The starting design was a helical minibinder of 66 residues, set against a Tox-PL-2 domain-containing protein from Cyanophyceae.

Target sequence: MDQIDQQELRQQITSIASRFGDFECEPCADAIEKFLRQQGISGKRIKLYTGSALGLYGNIFHDGLERNISTNGRHQGVIVELDGQEIVFDNIHHEGVERTKWLLNFHCSALDMGGSFHRTEITF

Starting binder sequence: QDDAELEEYIFQLRELRQAAKESGKKDRLIKFLRFQLRHQMKTSSPDKREIYKKLFEEVIKEIEEN

Co-folded model of the target and the binder:
Amino acid sequence: MDQIDQQELRQQITSIASRFGDFECEPCADAIEKFLRQQGISGKRIKLYTGSALGLYGNIFHDGLERNISTNGRHQGVIVELDGQEIVFDNIHHEGVERTKWLLNFHCSALDMGGSFHRTEITF
Amino acid sequence: QDDAELEEYIFQLRELRQAAKESGKKDRLIKFLRFQLRHQMKTSSPDKREIYKKLFEEVIKEIEEN
Repeated sequence: MDQIDQQELRQQITSIASRFGDFECEPCADAIEKFLRQQGISGKRIKLYTGSALGLYGNIFHDGLERNISTNGRHQGVIVELDGQEIVFDNIHHEGVERTKWLLNFHCSALDMGGSFHRTEITF
Repeated sequence: QDDAELEEYIFQLRELRQAAKESGKKDRLIKFLRFQLRHQMKTSSPDKREIYKKLFEEVIKEIEEN
């Protein structure tokens, strides 16, 4: 894809993601993946899990937004390669965030003292 | 669900309190425990709010005084 096509692709994904809000991570990711499959564009579903949906483990906070973005210990988004970088789109980051920065936003207090998110990436 | 959820928080907070005594990352943990308490105050039934407040503030204070 040339640079113009990648800019258009990013805008189209942003428009899709913008239809979703907090606590709608799966429908948002589903819509983005469906669009990319229809365009013949490969990507990855990225999923985070604390290990439990109970108590503190059920709560994922976004550091920059200072609010809870999950109550079941799970969050997900879609990775698309744009200009040689892996960009993640989700119901929170409609315009996409570089994969490493995306991962740094999420915190669970039960994990902050010695744990980490389970992470699954599934190519489509 | 209400009583089971509260007992799970009590159990997990006791474990975090112990782990925090062994860690140098107390400020980050306290920050997120305050966010969690704010969430509990918004979402818990009125009869449970004071219990959560007392519980979280006691744990935060102990971590601060480590």

The binder's first helix lay along target residues Leu54 to Tyr57, where its Gln12 hydrogen-bonded to the backbone. Its second helix gathered Phe32, Phe35 and Gln36 around target Phe61, while its Arg28 and Lys31 formed salt bridges with target Asp112 and Asp63, respectively. The third helix contributed Phe56, which rested against target Leu56.

However plausible, all structures and binding effects described here were computed, not measured. Each variant was compared with the parent sequence, the best design up to that point.

## Variant 1: E5L

As far as binding the target went, E5L was predicted to be detrimental. Glu5, in the binder's first helix, had no stable target contact, and the leucine variant could not be placed reliably, so the contacts offered no explanation. Glutamate was retained.

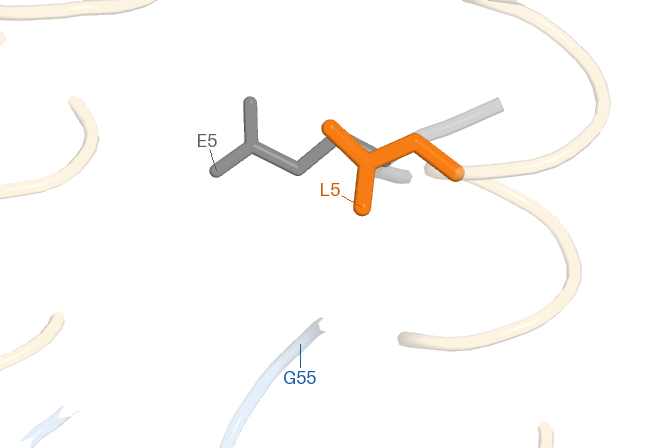
E5L near target Gly55, with the old side chain in gray, the new one in orange and the target in blue. Here and below, any dashes link polar atoms that lie close in one sampled model; a bond that most other predictions lack is treated as absent in the text.

## Variant 2: Q12W+Q36T

For Q12W+Q36T, the computed consequence was weaker binding, and neither mutation was kept. Binder Gln12 had hydrogen-bonded to the backbone of target Leu54 and Leu56, while binder Gln36 had rested against target Leu56, Asn59 and Phe61. The variant's placement was uncertain, and either the bulky tryptophan or the short, branched threonine could have been responsible.

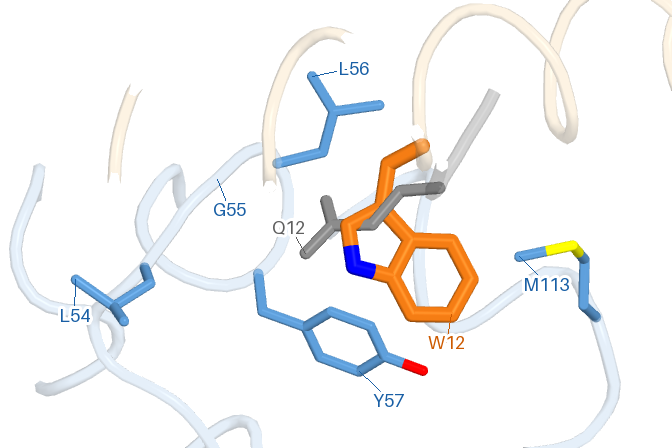
Q12W with target Leu54 to Tyr57 and Met113.

## Variant 3: Q12F

Q12F was expected to leave the binder less able to bind the target, and was set aside. No dependable arrangement of the complex emerged. A phenyl ring cannot reproduce glutamine's hydrogen bonds to the target backbone, which suggested that added hydrophobic surface was a poor exchange for the amide.

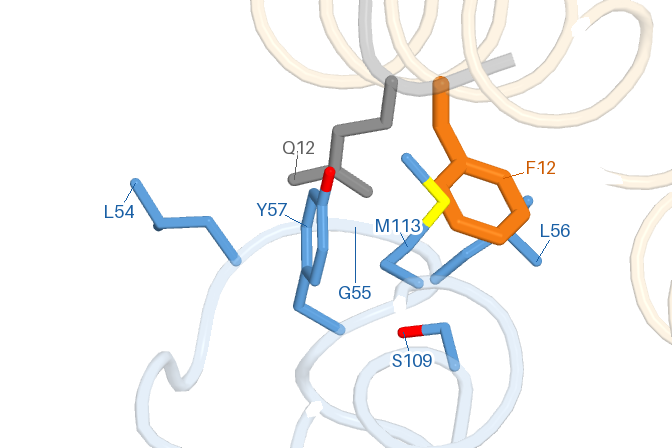
Q12F with target Leu54 to Tyr57, Ser109 and Met113.

## Variant 4: K31S

The modelled effect of K31S was unfavorable for binding. Lys31, on the binder's second helix, had paired with target Asp63. The variant could not be positioned with confidence, but a short, uncharged serine would necessarily forfeit that salt bridge, a likely reason for the decline. Lysine stayed.

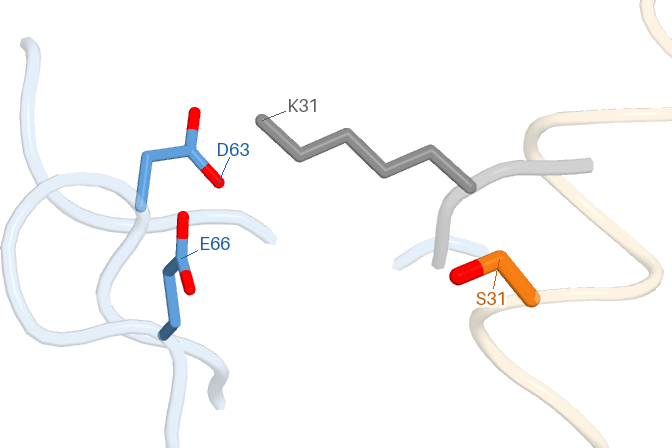
K31S with target Asp63 and Glu66.

## Variant 5: L29Y

With L29Y, binding was predicted to be compromised, so the parent sequence stood. Leu29, on the binder's second helix, had leaned against target Met113. Tyrosine's large, rigid ring may have fitted poorly beside that target helix, although the modelled complex was too uncertain to show it.

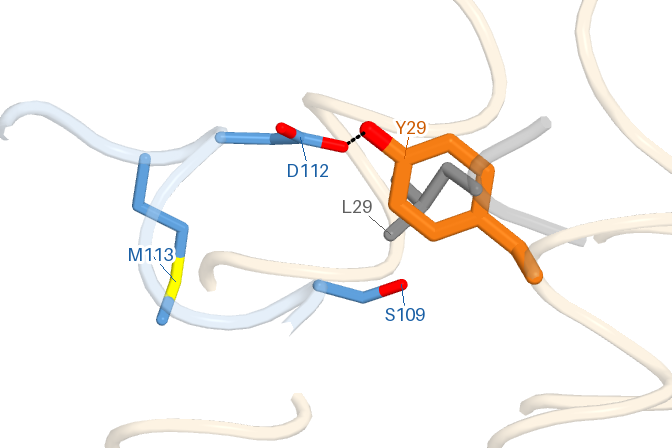
L29Y with target Ser109, Asp112 and Met113.

## Variant 6: L13M

In terms of predicted binding, L13M was detrimental and was not adopted. Leu13, in the binder's first helix, had made a hydrophobic contact with target Leu56. The variant had no well-defined placement, but flexible methionine plausibly matched that surface less closely than branched leucine.

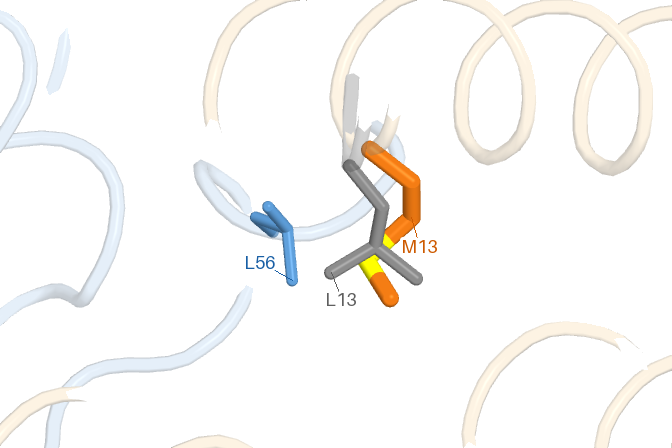
L13M with target Leu56.

## Variant 7: R28N+F35M

For R28N+F35M, the computed result was that binding roughly held. On the binder's second helix, Arg28 had formed a salt bridge with target Asp112 and a hydrogen bond with target His107, whereas asparagine only grazed the histidine. Binder Met35 preserved phenylalanine's contacts with target Phe61 and Glu66. Both mutations may have been tolerated, or their effects may have cancelled. Neither was carried forward.

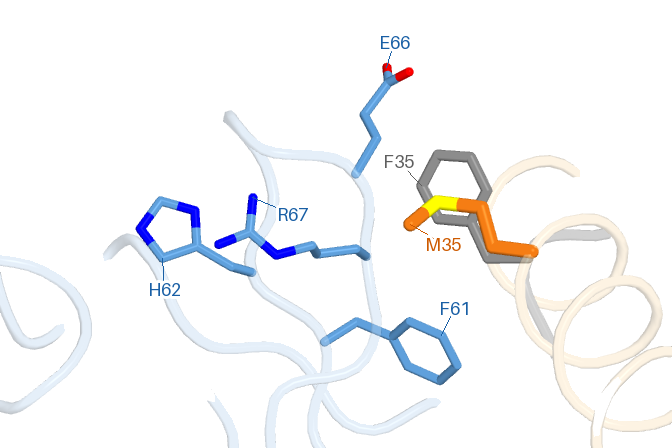
F35M with target Phe61, His62, Glu66 and Arg67.

## Variant 8: L29I

L29I was expected to leave the binder far better able to bind the target, and this variant became the parent sequence. The side chain's contact shifted from target Met113 to Asp112. Binder Arg28 settled against target His107, and binder Glu5 now met target Leu54 and hydrogen-bonded to the Gly55 backbone, although binder Gln36 lost touch with target Leu56.

Isoleucine, unlike tyrosine, keeps leucine's size and aliphatic character, but it branches closer to the backbone. The distant changes suggested that this difference in shape adjusted how the whole binder sat.

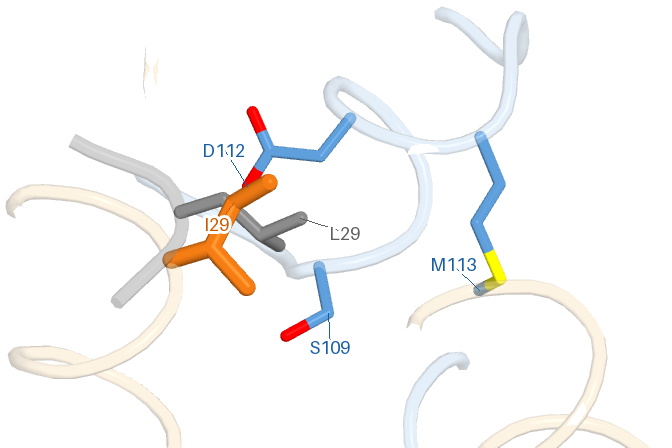
L29I with target Ser109, Asp112 and Met113.

## Variant 9: F35L

The modelled effect of F35L was favorable for binding, and it joined L29I in the parent sequence. Binder Leu35 kept the contacts with target Phe61 and Glu66, while binder Lys31, a helical turn away, gained close contact with that glutamate. An aromatic ring seemed unnecessary here, as methionine had hinted, and the smaller side chain may have given the lysine room.

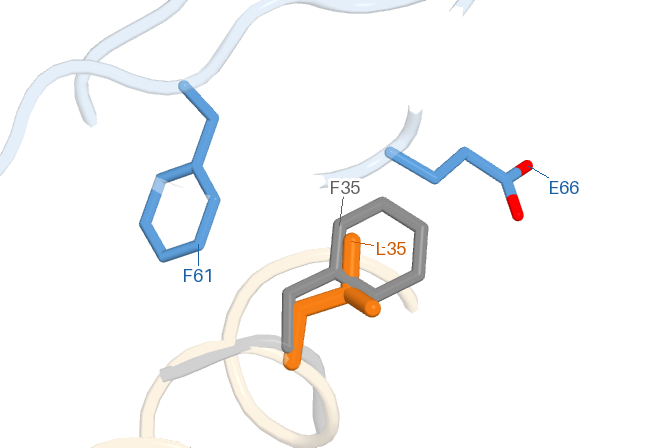
F35L with target Phe61 and Glu66.

## Variant 10: E5L

With E5L made in this newer parent sequence, binding was predicted to suffer. Binder Glu5 now had interactions to lose: its contact with target Leu54 and its hydrogen bond to the Gly55 backbone. Leucine merely brushed that glycine, and a new contact between binder Leu16 and target Leu56 apparently did not compensate. Glutamate was again retained.

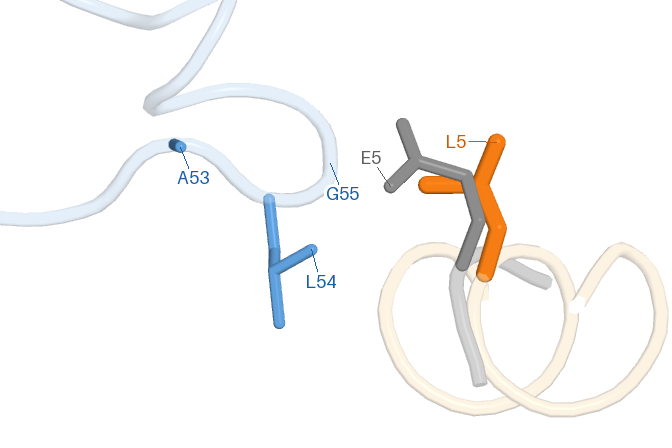
E5L with target Ala53, Leu54 and Gly55.

## Variant 11: K31V

As far as computed binding went, K31V was strongly detrimental and was discarded. Binder Lys31 by then formed salt bridges with both Asp63 and Glu66 of the target, whereas valine made no lasting contact. Together with the serine result, this suggested that the acidic patch called for a long, positively charged partner.

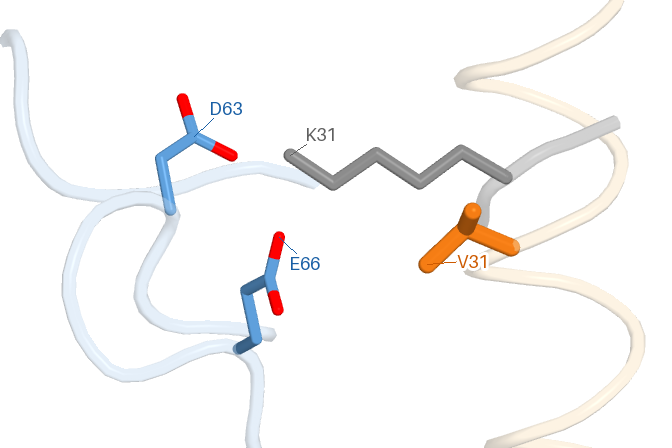
K31V with target Asp63 and Glu66.

## Variant 12: Q36N

For Q36N, the predicted consequence was improved binding, and the mutation was kept. Glutamine had simply lain against target Asn59 and Phe61. Asparagine, shorter by one methylene group, hydrogen-bonded to target Asn59 and Ser109 while touching Leu56 and Phe61. Binder Arg38 also gained a hydrogen bond to the backbone of target Glu66. The shorter side chain probably presented the same amide in a more suitable position.

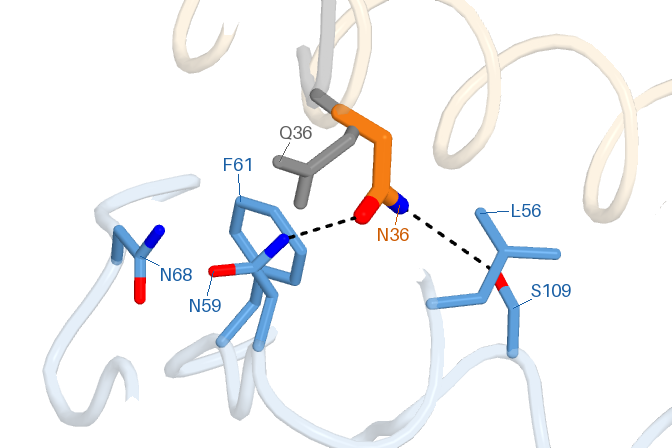
Q36N with target Leu56, Asn59, Phe61, Asn68 and Ser109.

## Variant 13: E7Q

E7Q was expected to leave the binder about as able to bind the target as before. Neither side chain at this first-helix position engaged the target consistently, so removing the charge presumably mattered little. The parent sequence was unchanged.

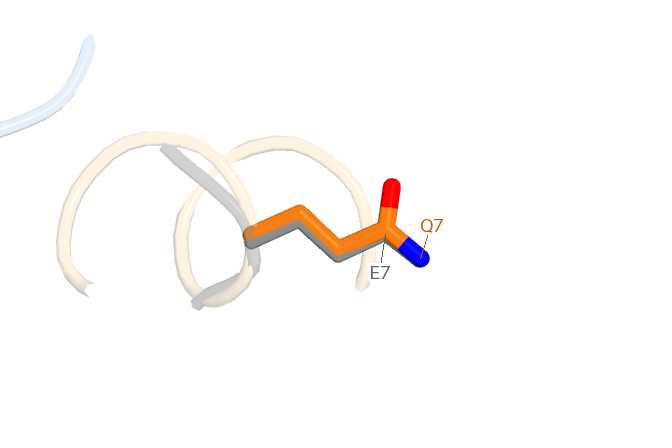
E7Q, with no target residue near enough to be drawn.

## Variant 14: Q12V

The modelled effect of Q12V was highly unfavorable for binding, and glutamine stayed. Binder Gln12 had nestled against target Gly55, Leu56 and Tyr57 while hydrogen-bonding to the backbone there, but the valine variant could not be seated reliably. Small and large hydrophobic replacements had now both fared poorly, pointing to a need for glutamine's reach and polar tip.

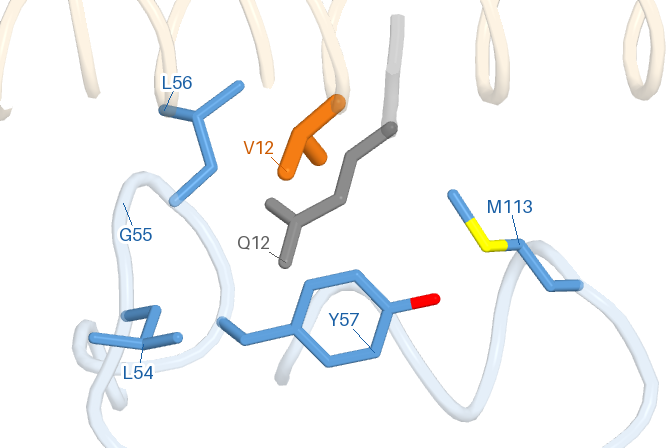
Q12V with target Leu54 to Tyr57 and Met113.

## Variant 15: Y9S+Q18E

With Y9S+Q18E, binding was predicted to improve, and both first-helix mutations entered the parent sequence. Binder Tyr9 had covered target Gly55 and Leu56 and hydrogen-bonded to Asn59, whereas serine only skimmed the first two. Binder position 18 had no persistent contact before or after.

Nearby, binder Glu15 gained a hydrogen bond to target Tyr57 and a contact with Met113. Binder Leu16 exchanged target Asp112 and Met113 for Tyr57, and binder Gln12 lost its packing against target Leu56. Removing the ring may have let the helix resettle, but neither mutation was tested alone, so neither could be credited.

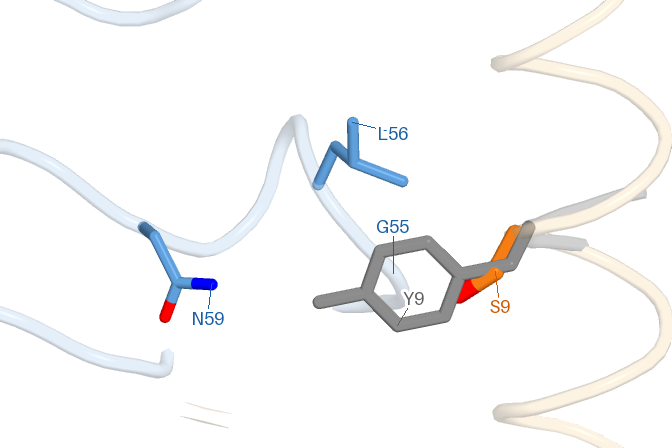
Y9S with target Gly55, Leu56 and Asn59.

## Variant 16: N36A

In terms of predicted binding, N36A was severely detrimental and was not kept. Alanine lost the hydrogen bond to target Asn59 and scarcely reached target Leu56 and Phe61. Binder His39 also lost a hydrogen bond to target Asn68. New contacts from binder Glu8 to target Gly55 and binder Gln12 to target Leu56 did not offset this. The benefit of asparagine thus seemed to lie in a well-placed amide rather than smallness alone.

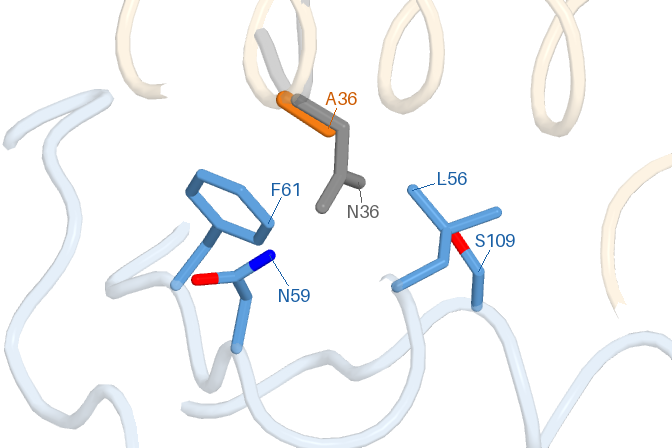
N36A with target Leu56, Asn59, Phe61 and Ser109.

## The final design and the target's preferences

The best design was variant 15, carrying Y9S+Q18E+L29I+F35L+Q36N. It was predicted to bind far better than the starting design, with a confidently modelled interface.

Final binder sequence: QDDAELEESIFQLRELREAAKESGKKDRIIKFLRLNLRHQMKTSSPDKREIYKKLFEEVIKEIEEN

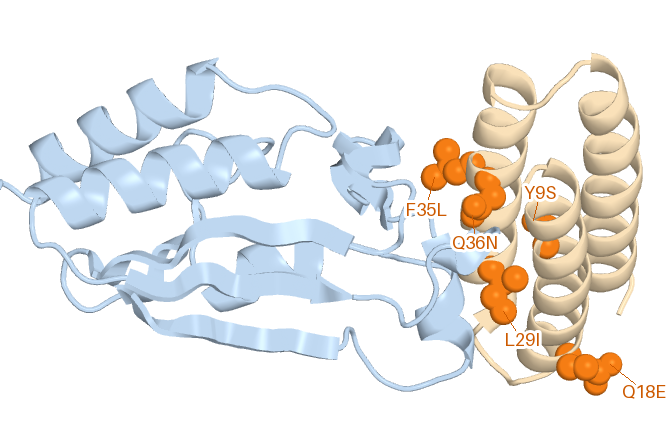
The whole final complex, with the target in pale blue, the binder in pale orange and side chains that differ from the start as orange spheres.

The predictions favored three polar anchors on the binder: glutamine at 12 for the target backbone around Leu54 to Tyr57, lysine at 31 for target Asp63 and Glu66, and asparagine at 36 for target Asn59. Binder Glu5 added a hydrogen bond to the target's Gly55 backbone. Among the hydrophobic positions tested, they favored branched aliphatic side chains: Leu13 against target Leu56, Ile29 against target Asp112 and Leu35 against target Phe61. Binder Phe32 also lay against target Phe61 and His107, but was never varied.

Serine at binder position 9 was favored together with glutamate at 18, and the loss of the binder's Arg28 salt bridge was tolerated alongside F35M. The binder changes that the predictions disfavored were hydrophobic replacements at 5 or 12, methionine at 13, a bulky ring at 29, short uncharged residues at 31 and removal of the amide at 36.